The target is a DUF2442 domain-containing protein from Bacillota.

Target sequence: MVQIKEVIPQEDYLLEVILNNGSSISLNMKSRLNTVRFRMLADQEFFRKVTSDGRFVSWGDEVEISVSEVFQLAQK

Starting minibinder sequence: SDEFLRIIAEPNGVRLQSSSPLAQELQRQYEILRARGDEARFEEEVRKILARASPAERDRLDAAARIMLGAWRAANQ

Co-folded model of the target and the binder:
Amino acid sequence: MVQIKEVIPQEDYLLEVILNNGSSISLNMKSRLNTVRFRMLADQEFFRKVTSDGRFVSWGDEVEISVSEVFQLAQK
Amino acid sequence: SDEFLRIIAEPNGVRLQSSSPLAQELQRQYEILRARGDEARFEEEVRKILARASPAERDRLDAAARIMLGAWRAANQ
């Protein structure tokens, strides 16, 4: 089962999502900051506080993305 | 390492970074066949690449191919 091993916030709202199968996905969140769901991430200090529990990418209790959704977002 | 595959989702497509020959072939087929609009042939080439991969590498390559096909189909809507 594919799970998140680590998430690394990078410059310009890039998010590196490292998976437990030896893949990583470089996900550009910048194009999504104008949506209601993701607009809080425009605050770079908040964006950098990203965490993961293996099944989700989370910013506090405010924004949460599943592994499946990481794949969907990578598809544009 | 040879077992690592980085999938880079860009506004105009998907790029892969890997030392794996099969990952490099997947990237090459994606670029060629997307430019020609030949999705059916790309799906066939993906199947051939996955068939040659070890189970662990197949898991990584399948994830990349899913993202590539999704981005391709989204661009054609």

All structures and binding outcomes here are computed predictions, and none comes from an assay.

## Candidate 1

The binder receives A9P/A63T/R66Y. On its first strand, A9 shares a backbone hydrogen bond with target S26 and touches target A74. On its third helix, A63 rests on target F71, while R66 only grazes target F71 and Q75.

The combination is predicted to boost binding greatly and becomes the parent sequence for further swaps. Proline, lacking a backbone NH, gives up the S26 bond but contacts target I25 and A74. T63 keeps the F71 contact and hydrogen-bonds to target N21. Y66 lies against target F71 and makes a backbone hydrogen bond with Q75, and binder R60 gains one with target S23. Better coverage of nonpolar surface probably helps, though no single swap can take the credit.

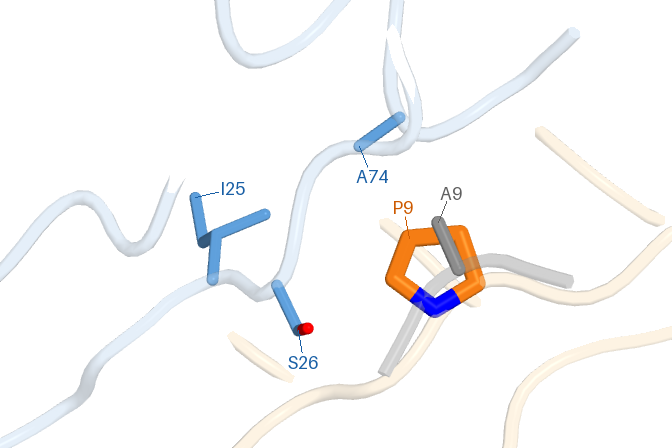
A9P beside target I25, S26 and A74, with the old side chain gray, the new one orange and target residues blue. Throughout, dashed lines are the polar contacts of just the one model drawn; the discussion ignores those that don't recur across predictions.

## Candidate 2

L5E puts a charge on the binder's first strand, where the leucine's backbone pairs with target G22 and S24.

The candidate comes out behind in the prediction, so L5 stays. E5 keeps only the S24 bond, binder P9 loses target I25, and binder R60 loses its bond to target S23. Glutamate may support this strand's position less well than leucine.

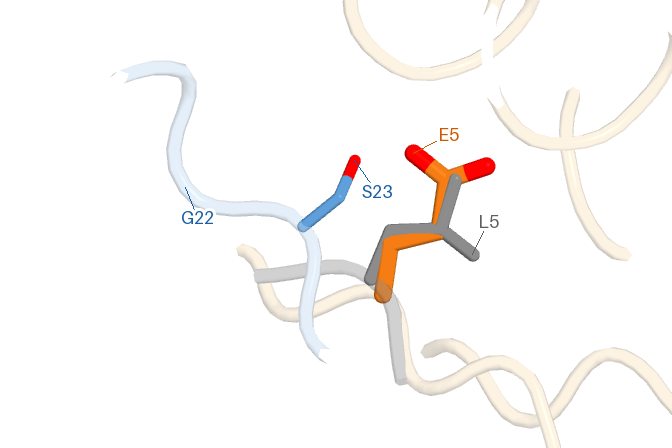
L5E beside target G22 and S23.

## Candidate 3

The binder swaps are R6E/R60K/I67F. In the first strand, R6 forms a salt bridge with target E16. In the third helix, R60 meets target N21, G22 and S23, and I67 touches target I25 and A74.

The predicted effect is strongly negative, and the parent is kept. The binder cannot be placed reliably, leaving its new contacts unknown. Repulsion between binder E6 and target E16 is plausible, as is crowding by the phenylalanine.

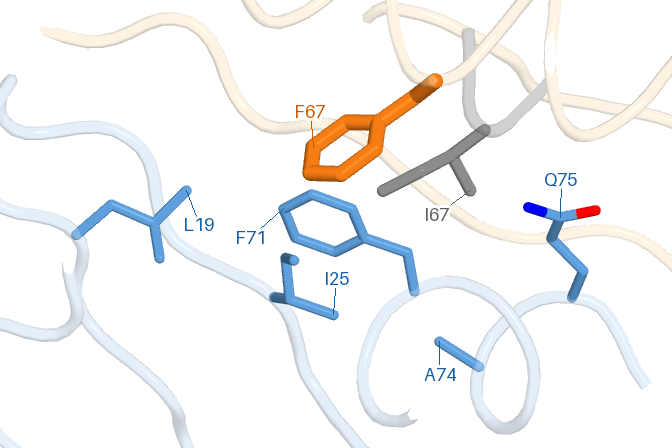
I67F among target L19, I25, F71, A74 and Q75.

## Candidate 4

F4S replaces an aromatic ring with a small polar group in the loop before the binder's first strand. F4 leans against target S24.

This swap comes out far ahead in the prediction and joins the parent sequence. S4 merely brushes target G22, so the contacts do not explain the gain. Perhaps the bulky ring hinders the neighboring strand from settling against the target.

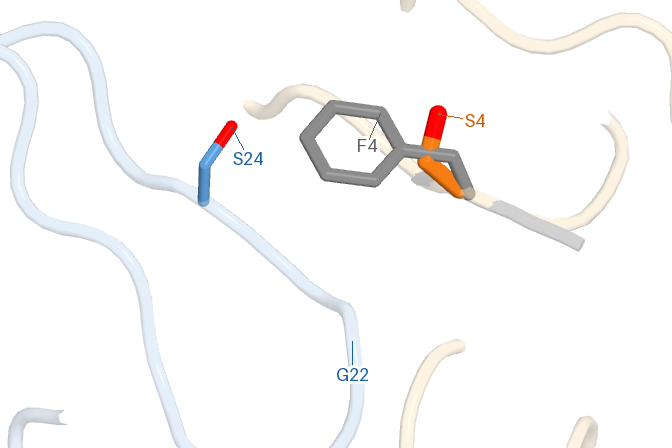
F4S near target G22 and S24.

## Candidate 5

R60Y/Y66A/G70L alters the binder's third helix. R60 contacts target N21, G22 and S23, Y66 engages target F71 and Q75, and G70 just reaches target Q75.

Together the swaps are predicted to diminish binding sharply, and none is kept. No dependable arrangement of the complex emerges. Removing the tyrosine ring may uncover target F71, and the other new side chains may fit poorly, but these effects cannot be separated.

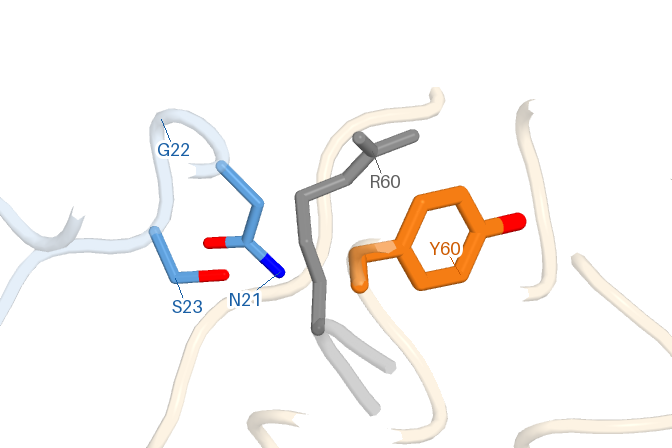
R60Y with target N21, G22 and S23.

## Candidate 6

L5Y tries an aromatic residue at the binder strand position whose backbone bonds to target G22 and S24.

The predicted effect is large and negative, leaving L5 in the parent. Y5 touches target S23 and keeps the S24 bond, but loses the G22 bond. Binder P9 trades target I25 for S26, binder I8 leaves S26, and binder I67 picks up target Q75. Binder D59 also loses a backbone hydrogen bond with target N21. These scattered changes suggest that the ring shifts how the binder sits.

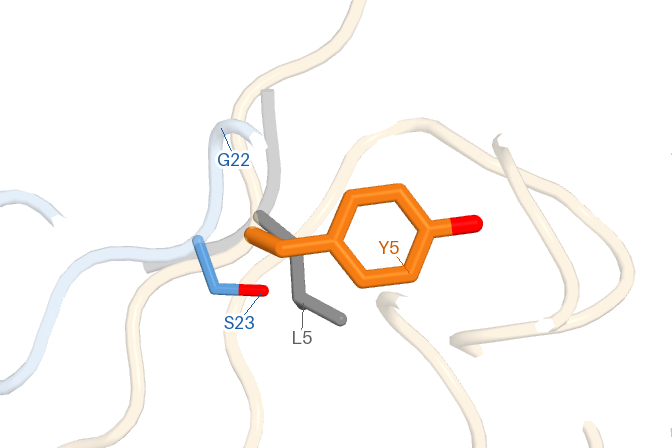
L5Y next to target G22 and S23.

## Candidate 7

S4T/D59S changes the binder's opening loop and third helix. S4 grazes target G22, and D59 has a backbone hydrogen bond with target N21.

The pair comes out behind in the prediction and is dropped. T4 remains a marginal contact, while S59 keeps the backbone bond and adds further hydrogen bonding to N21. Binder I8 loses target S26, and binder P9 moves from target I25 to S26. Altered strand packing may outweigh the added bond.

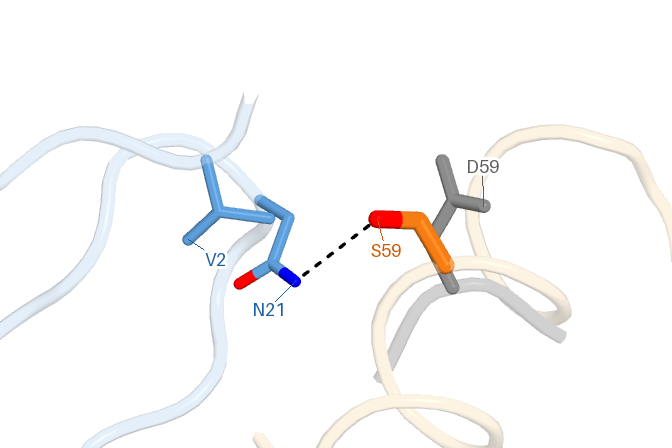
D59S beside target V2 and N21.

## Candidate 8

The binder carries I7P/R60Y/T63Q. Strand residue I7 pairs its backbone with target S24 and S26 and rests against I25. On the third helix, R60 contacts target N21, G22 and S23, while T63 bonds to target N21 and touches S23 and F71.

Binding is predicted to diminish greatly, so the parent stands. The model finds no trustworthy docking position. Proline cannot donate a backbone hydrogen bond and probably disrupts strand pairing, although the helix swaps may contribute.

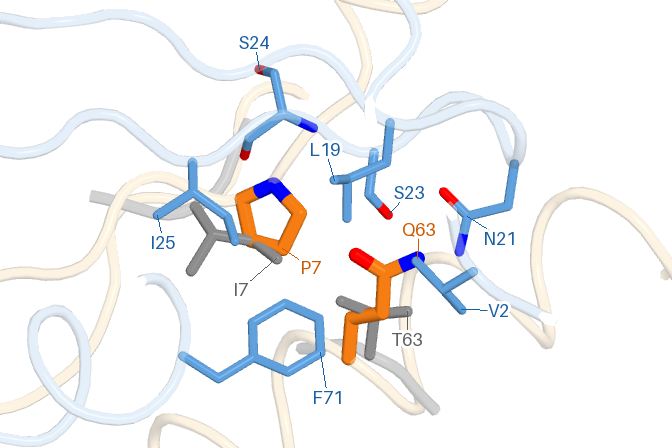
T63Q and I7P overlaid on the parent's pose, with target V2, L19, N21, S23, S24, I25 and F71.

## Candidate 9

I7W/I8Q/I67H replaces three binder isoleucines. I7 runs along target S24, I25 and S26, its neighbor I8 touches target S26, and helical I67 covers target I25, F71 and A74.

In the prediction this candidate comes out far behind, and the isoleucines stay. Its placement on the target is uncertain. Tryptophan may be too large beside target I25, and histidine too polar for that hydrophobic patch.

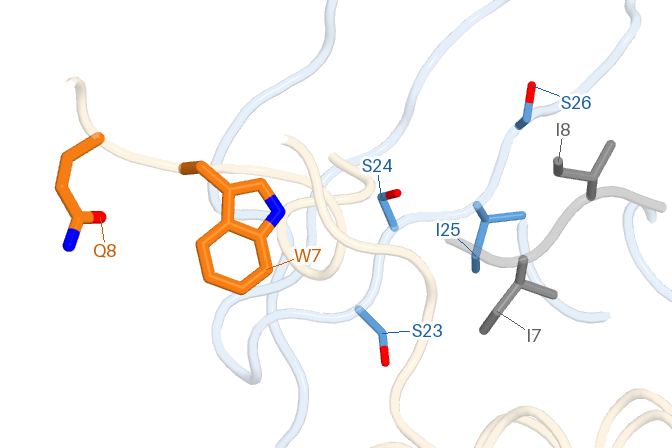
I7W and I8Q superimposed on the parent's pose, with target S23, S24, I25 and S26.

## Candidate 10

Y66F removes the hydroxyl from a binder helix residue that lies against target F71 and has a backbone hydrogen bond with target Q75.

The predicted effect is roughly neutral, and the parent retains Y66. F66 preserves both interactions, suggesting that the ring does the useful work and the hydroxyl is dispensable.

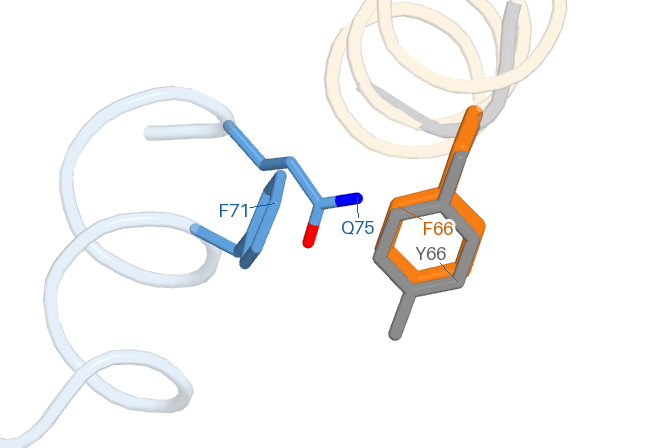
Y66F alongside target F71 and Q75.

## Candidate 11

The binder swaps are L50R/A74L. L50, in the second helix, has no consistent contact with the target. The binder's own A74, in the third helix, only skims target Q75.

The pair is predicted to boost binding, and both swaps enter the parent sequence. R50 still has no lasting contact, whereas L74 settles against target Q75 and K76. Binder D59 loses its backbone bond with target N21. Leucine's longer reach toward the nonpolar stems of glutamine and lysine is a likely benefit, but an indirect contribution from R50 remains possible.

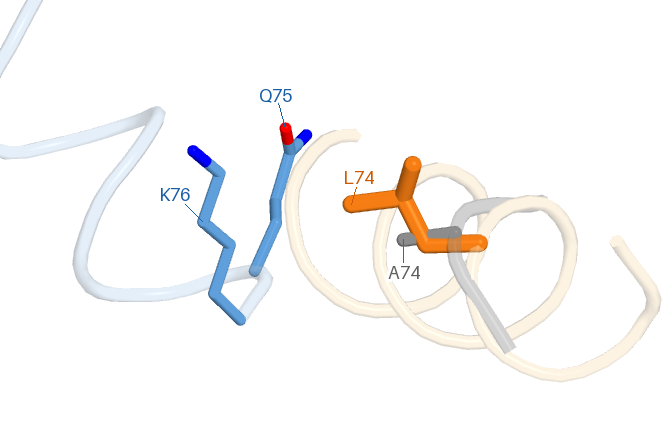
Binder swap A74L with target Q75 and K76.

## Candidate 12

R6E/T63D/G70A spans the binder's first strand and third helix. R6 lies against target E16 in a salt bridge, T63 bonds to target N21 and touches S23 and F71, and G70 grazes target Q75.

The predicted effect is heavily negative, and all three swaps are discarded. No reliable bound structure is obtained. E6 would face a like charge at target E16, and D63 would bring a carboxylate near nonpolar target F71, so either could be costly.

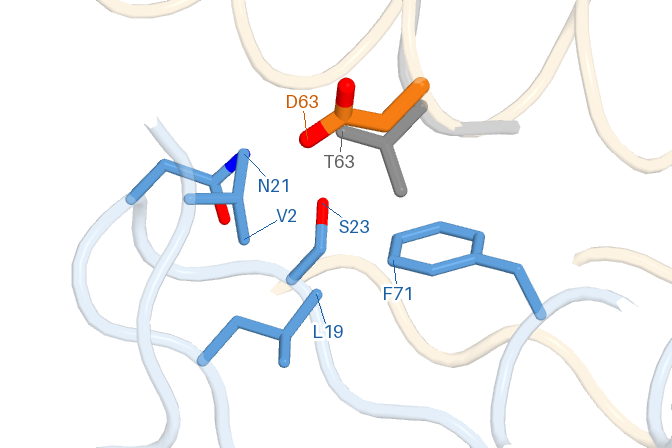
T63D laid over the parent's pose, with target V2, L19, N21, S23 and F71.

## Candidate 13

The binder receives P9A/V14L/Y66A. P9 contacts target I25 and A74, V14 on the second strand has no regular target partner, and Y66 engages target F71 and Q75.

This set comes out far behind in the prediction and is not carried forward. A9 regains the backbone bond with target S26 and still touches A74, but loses I25. L14 reaches target A74, A66 only brushes target Q75, and binder T63 loses target S23. The restored bond and new contact seem insufficient to replace the packing of proline and tyrosine.

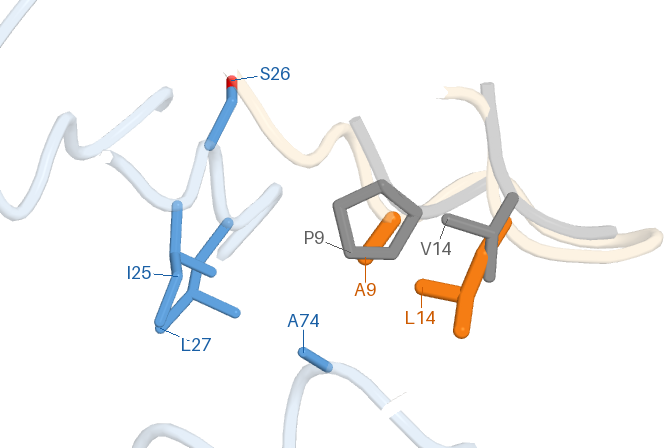
P9A and V14L near target I25, S26, L27 and A74.

## Candidate 14

E3S/I7Q combines a loop swap and a strand swap in the binder. E3 makes no persistent target contact, while I7 bonds to the backbone of target S24 and S26 and touches I25.

A large negative effect is predicted, and the parent is unchanged. The complex is too uncertain to assign contacts. Polar glutamine beside target I25 is the likelier cause, though the swaps are not tested separately.

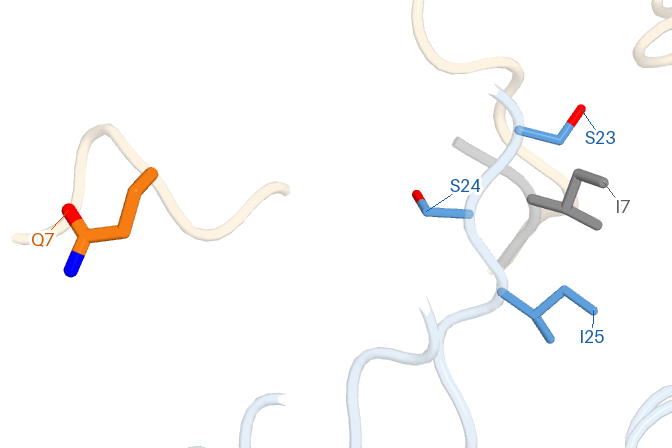
I7Q mapped onto the parent's pose, with target S23, S24 and I25.

## Candidate 15

I7F alone exchanges the binder's branched side chain against target I25 for an aromatic ring, in the middle of the paired strand.

The swap is predicted to diminish binding severely, so I7 remains. The binder has no well-defined position on the target. Since phenylalanine is also hydrophobic, size and shape probably matter here too.

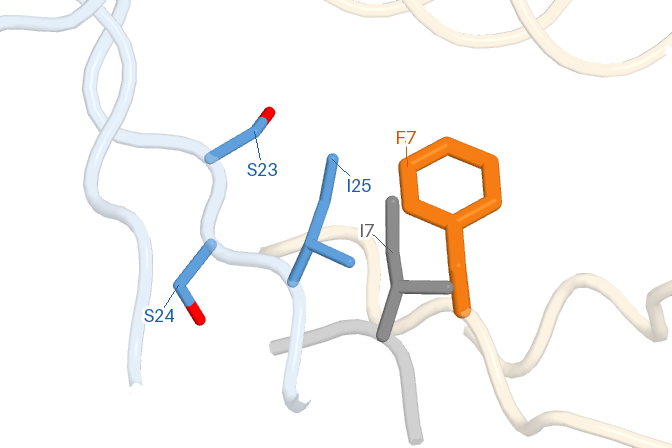
I7F beside target S23, S24 and I25.

## Candidate 16

I7E/Y66T changes the binder strand residue lying along target S24, I25 and S26, together with the helix residue meeting target F71 and Q75.

The prediction puts this pair far behind the parent, and neither swap is adopted. New contacts cannot be read with confidence. A charge beside target I25 and the loss of a ring over target F71 could both weaken nonpolar packing.

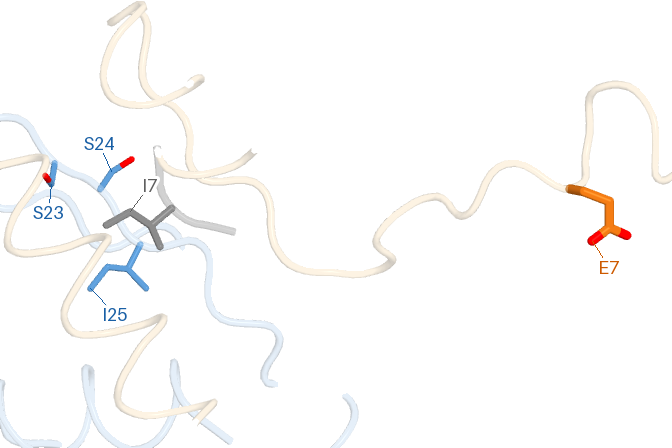
I7E overlaid on the parent's pose, with target S23, S24 and I25.

## Candidate 17

I7N places a compact polar amide where the binder's isoleucine touches target I25 and pairs with target S24 and S26.

The predicted effect is strongly negative, and the parent keeps I7. No credible binding geometry emerges. Asparagine can in principle make the same backbone bonds, so the result suggests that pairing also depends on isoleucine's nonpolar packing and preference for strands.

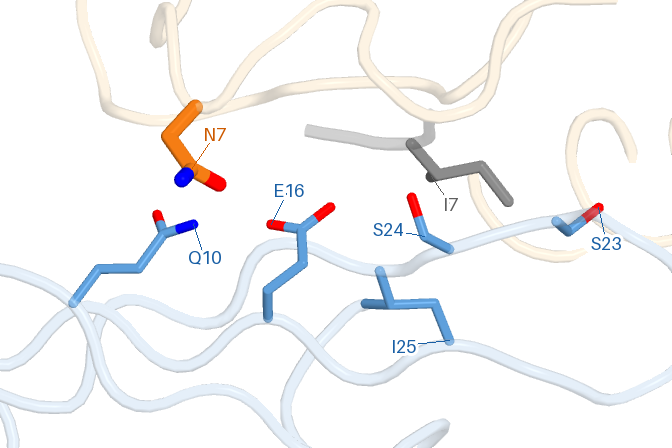
I7N with target Q10, E16, S23, S24 and I25.

## Candidate 18

L5E/R6M alters adjacent binder strand residues. L5 makes backbone bonds with target G22 and S24, and R6 forms the salt bridge with target E16.

These swaps are predicted to diminish binding and are set aside. E5 retains the backbone bonds this time, but M6 only skims target E16 and S24. Binder I8 loses target S26, binder R60 loses its bond with target S23, and binder D59 gains contact with target N21. The missing salt bridge may matter, but L5E alone also falls behind in an earlier parent, so the cost of R6M is unclear.

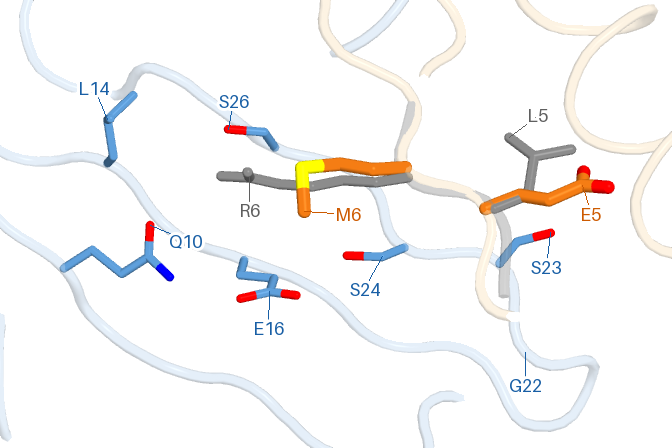
L5E and R6M among target Q10, L14, E16, G22, S23, S24 and S26.

## Candidate 19

I67F, on its own, enlarges the binder helix residue seated against target I25, F71 and A74.

It comes out far behind in the prediction, and I67 is retained. F67 keeps those partners and adds target Q75. However, binder T63 loses target F71, binder R60 loses its bond with target S23, and binder Y66 touches target Q75 without its former hydrogen bond. The larger ring probably pushes neighboring helix residues out of position.

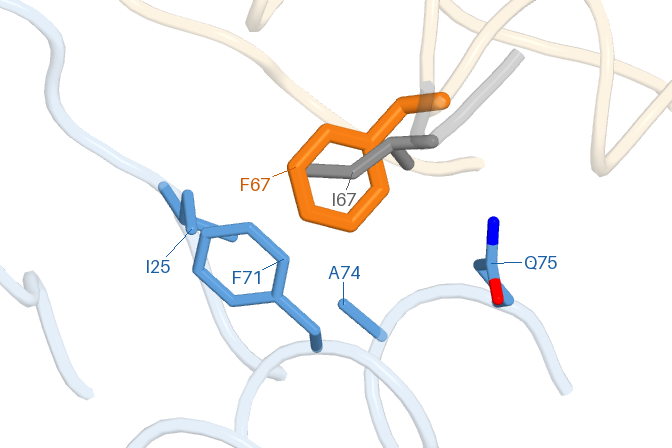
I67F against target I25, F71, A74 and Q75.

## Final design

Candidate 11 is the best of the series. It carries F4S/A9P/L50R/A63T/R66Y/A74L and comes out far ahead of the starting binder in the prediction, with a confidently modelled interface.

Final sequence: SDESLRIIPEPNGVRLQSSSPLAQELQRQYEILRARGDEARFEEEVRKIRARASPAERDRLDTAAYIMLGAWRLANQ

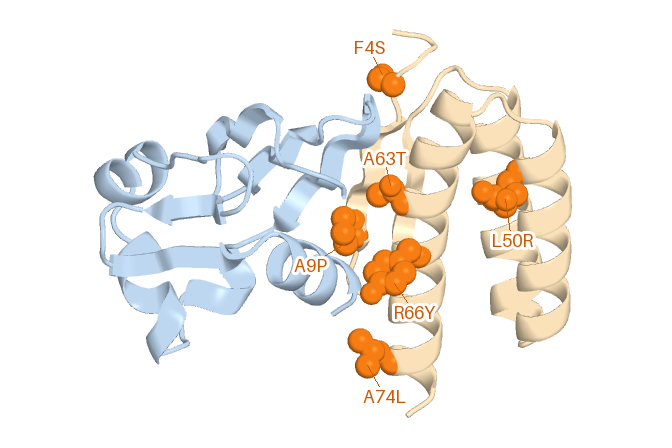
The whole final complex, with the target pale blue, the binder pale orange and side chains that differ from the start as orange spheres.

## What this target wants

The predictions favor a binder strand paired with the backbone of target G22, S24 and S26, beside a helix covering target I25, F71 and A74. On the binder strand, they favor isoleucine at 7, where both an aromatic and a polar replacement fall far behind on their own, and leucine at 5 over glutamate or tyrosine. Binder R6 complements target E16, I8 touches target S26, and P9 contacts target I25 and A74. In the preceding loop, small serine at 4 is much preferred to phenylalanine.

On the binder helix, the favored arrangement has isoleucine at 67 and an aromatic ring at 66, with tyrosine and phenylalanine about equal. Binder R60 and T63 supply hydrogen bonds around target N21, while A71 and L74 extend the packing to target Q75, with L74 also reaching K76. The preferences at binder positions 6, 8, 9, 60, 63 and 74 rest on combined swaps and are less certain, and position 71 is untested.

The predictions argue against aromatic bulk at binder positions 4, 5, 7 and 67, and against polarity at 7. More tentatively, they disfavor acidic residues at 6 or 63 and removal of the ring at 66. An added contact appears to be of little use when it unsettles the strand pairing or the packing around it.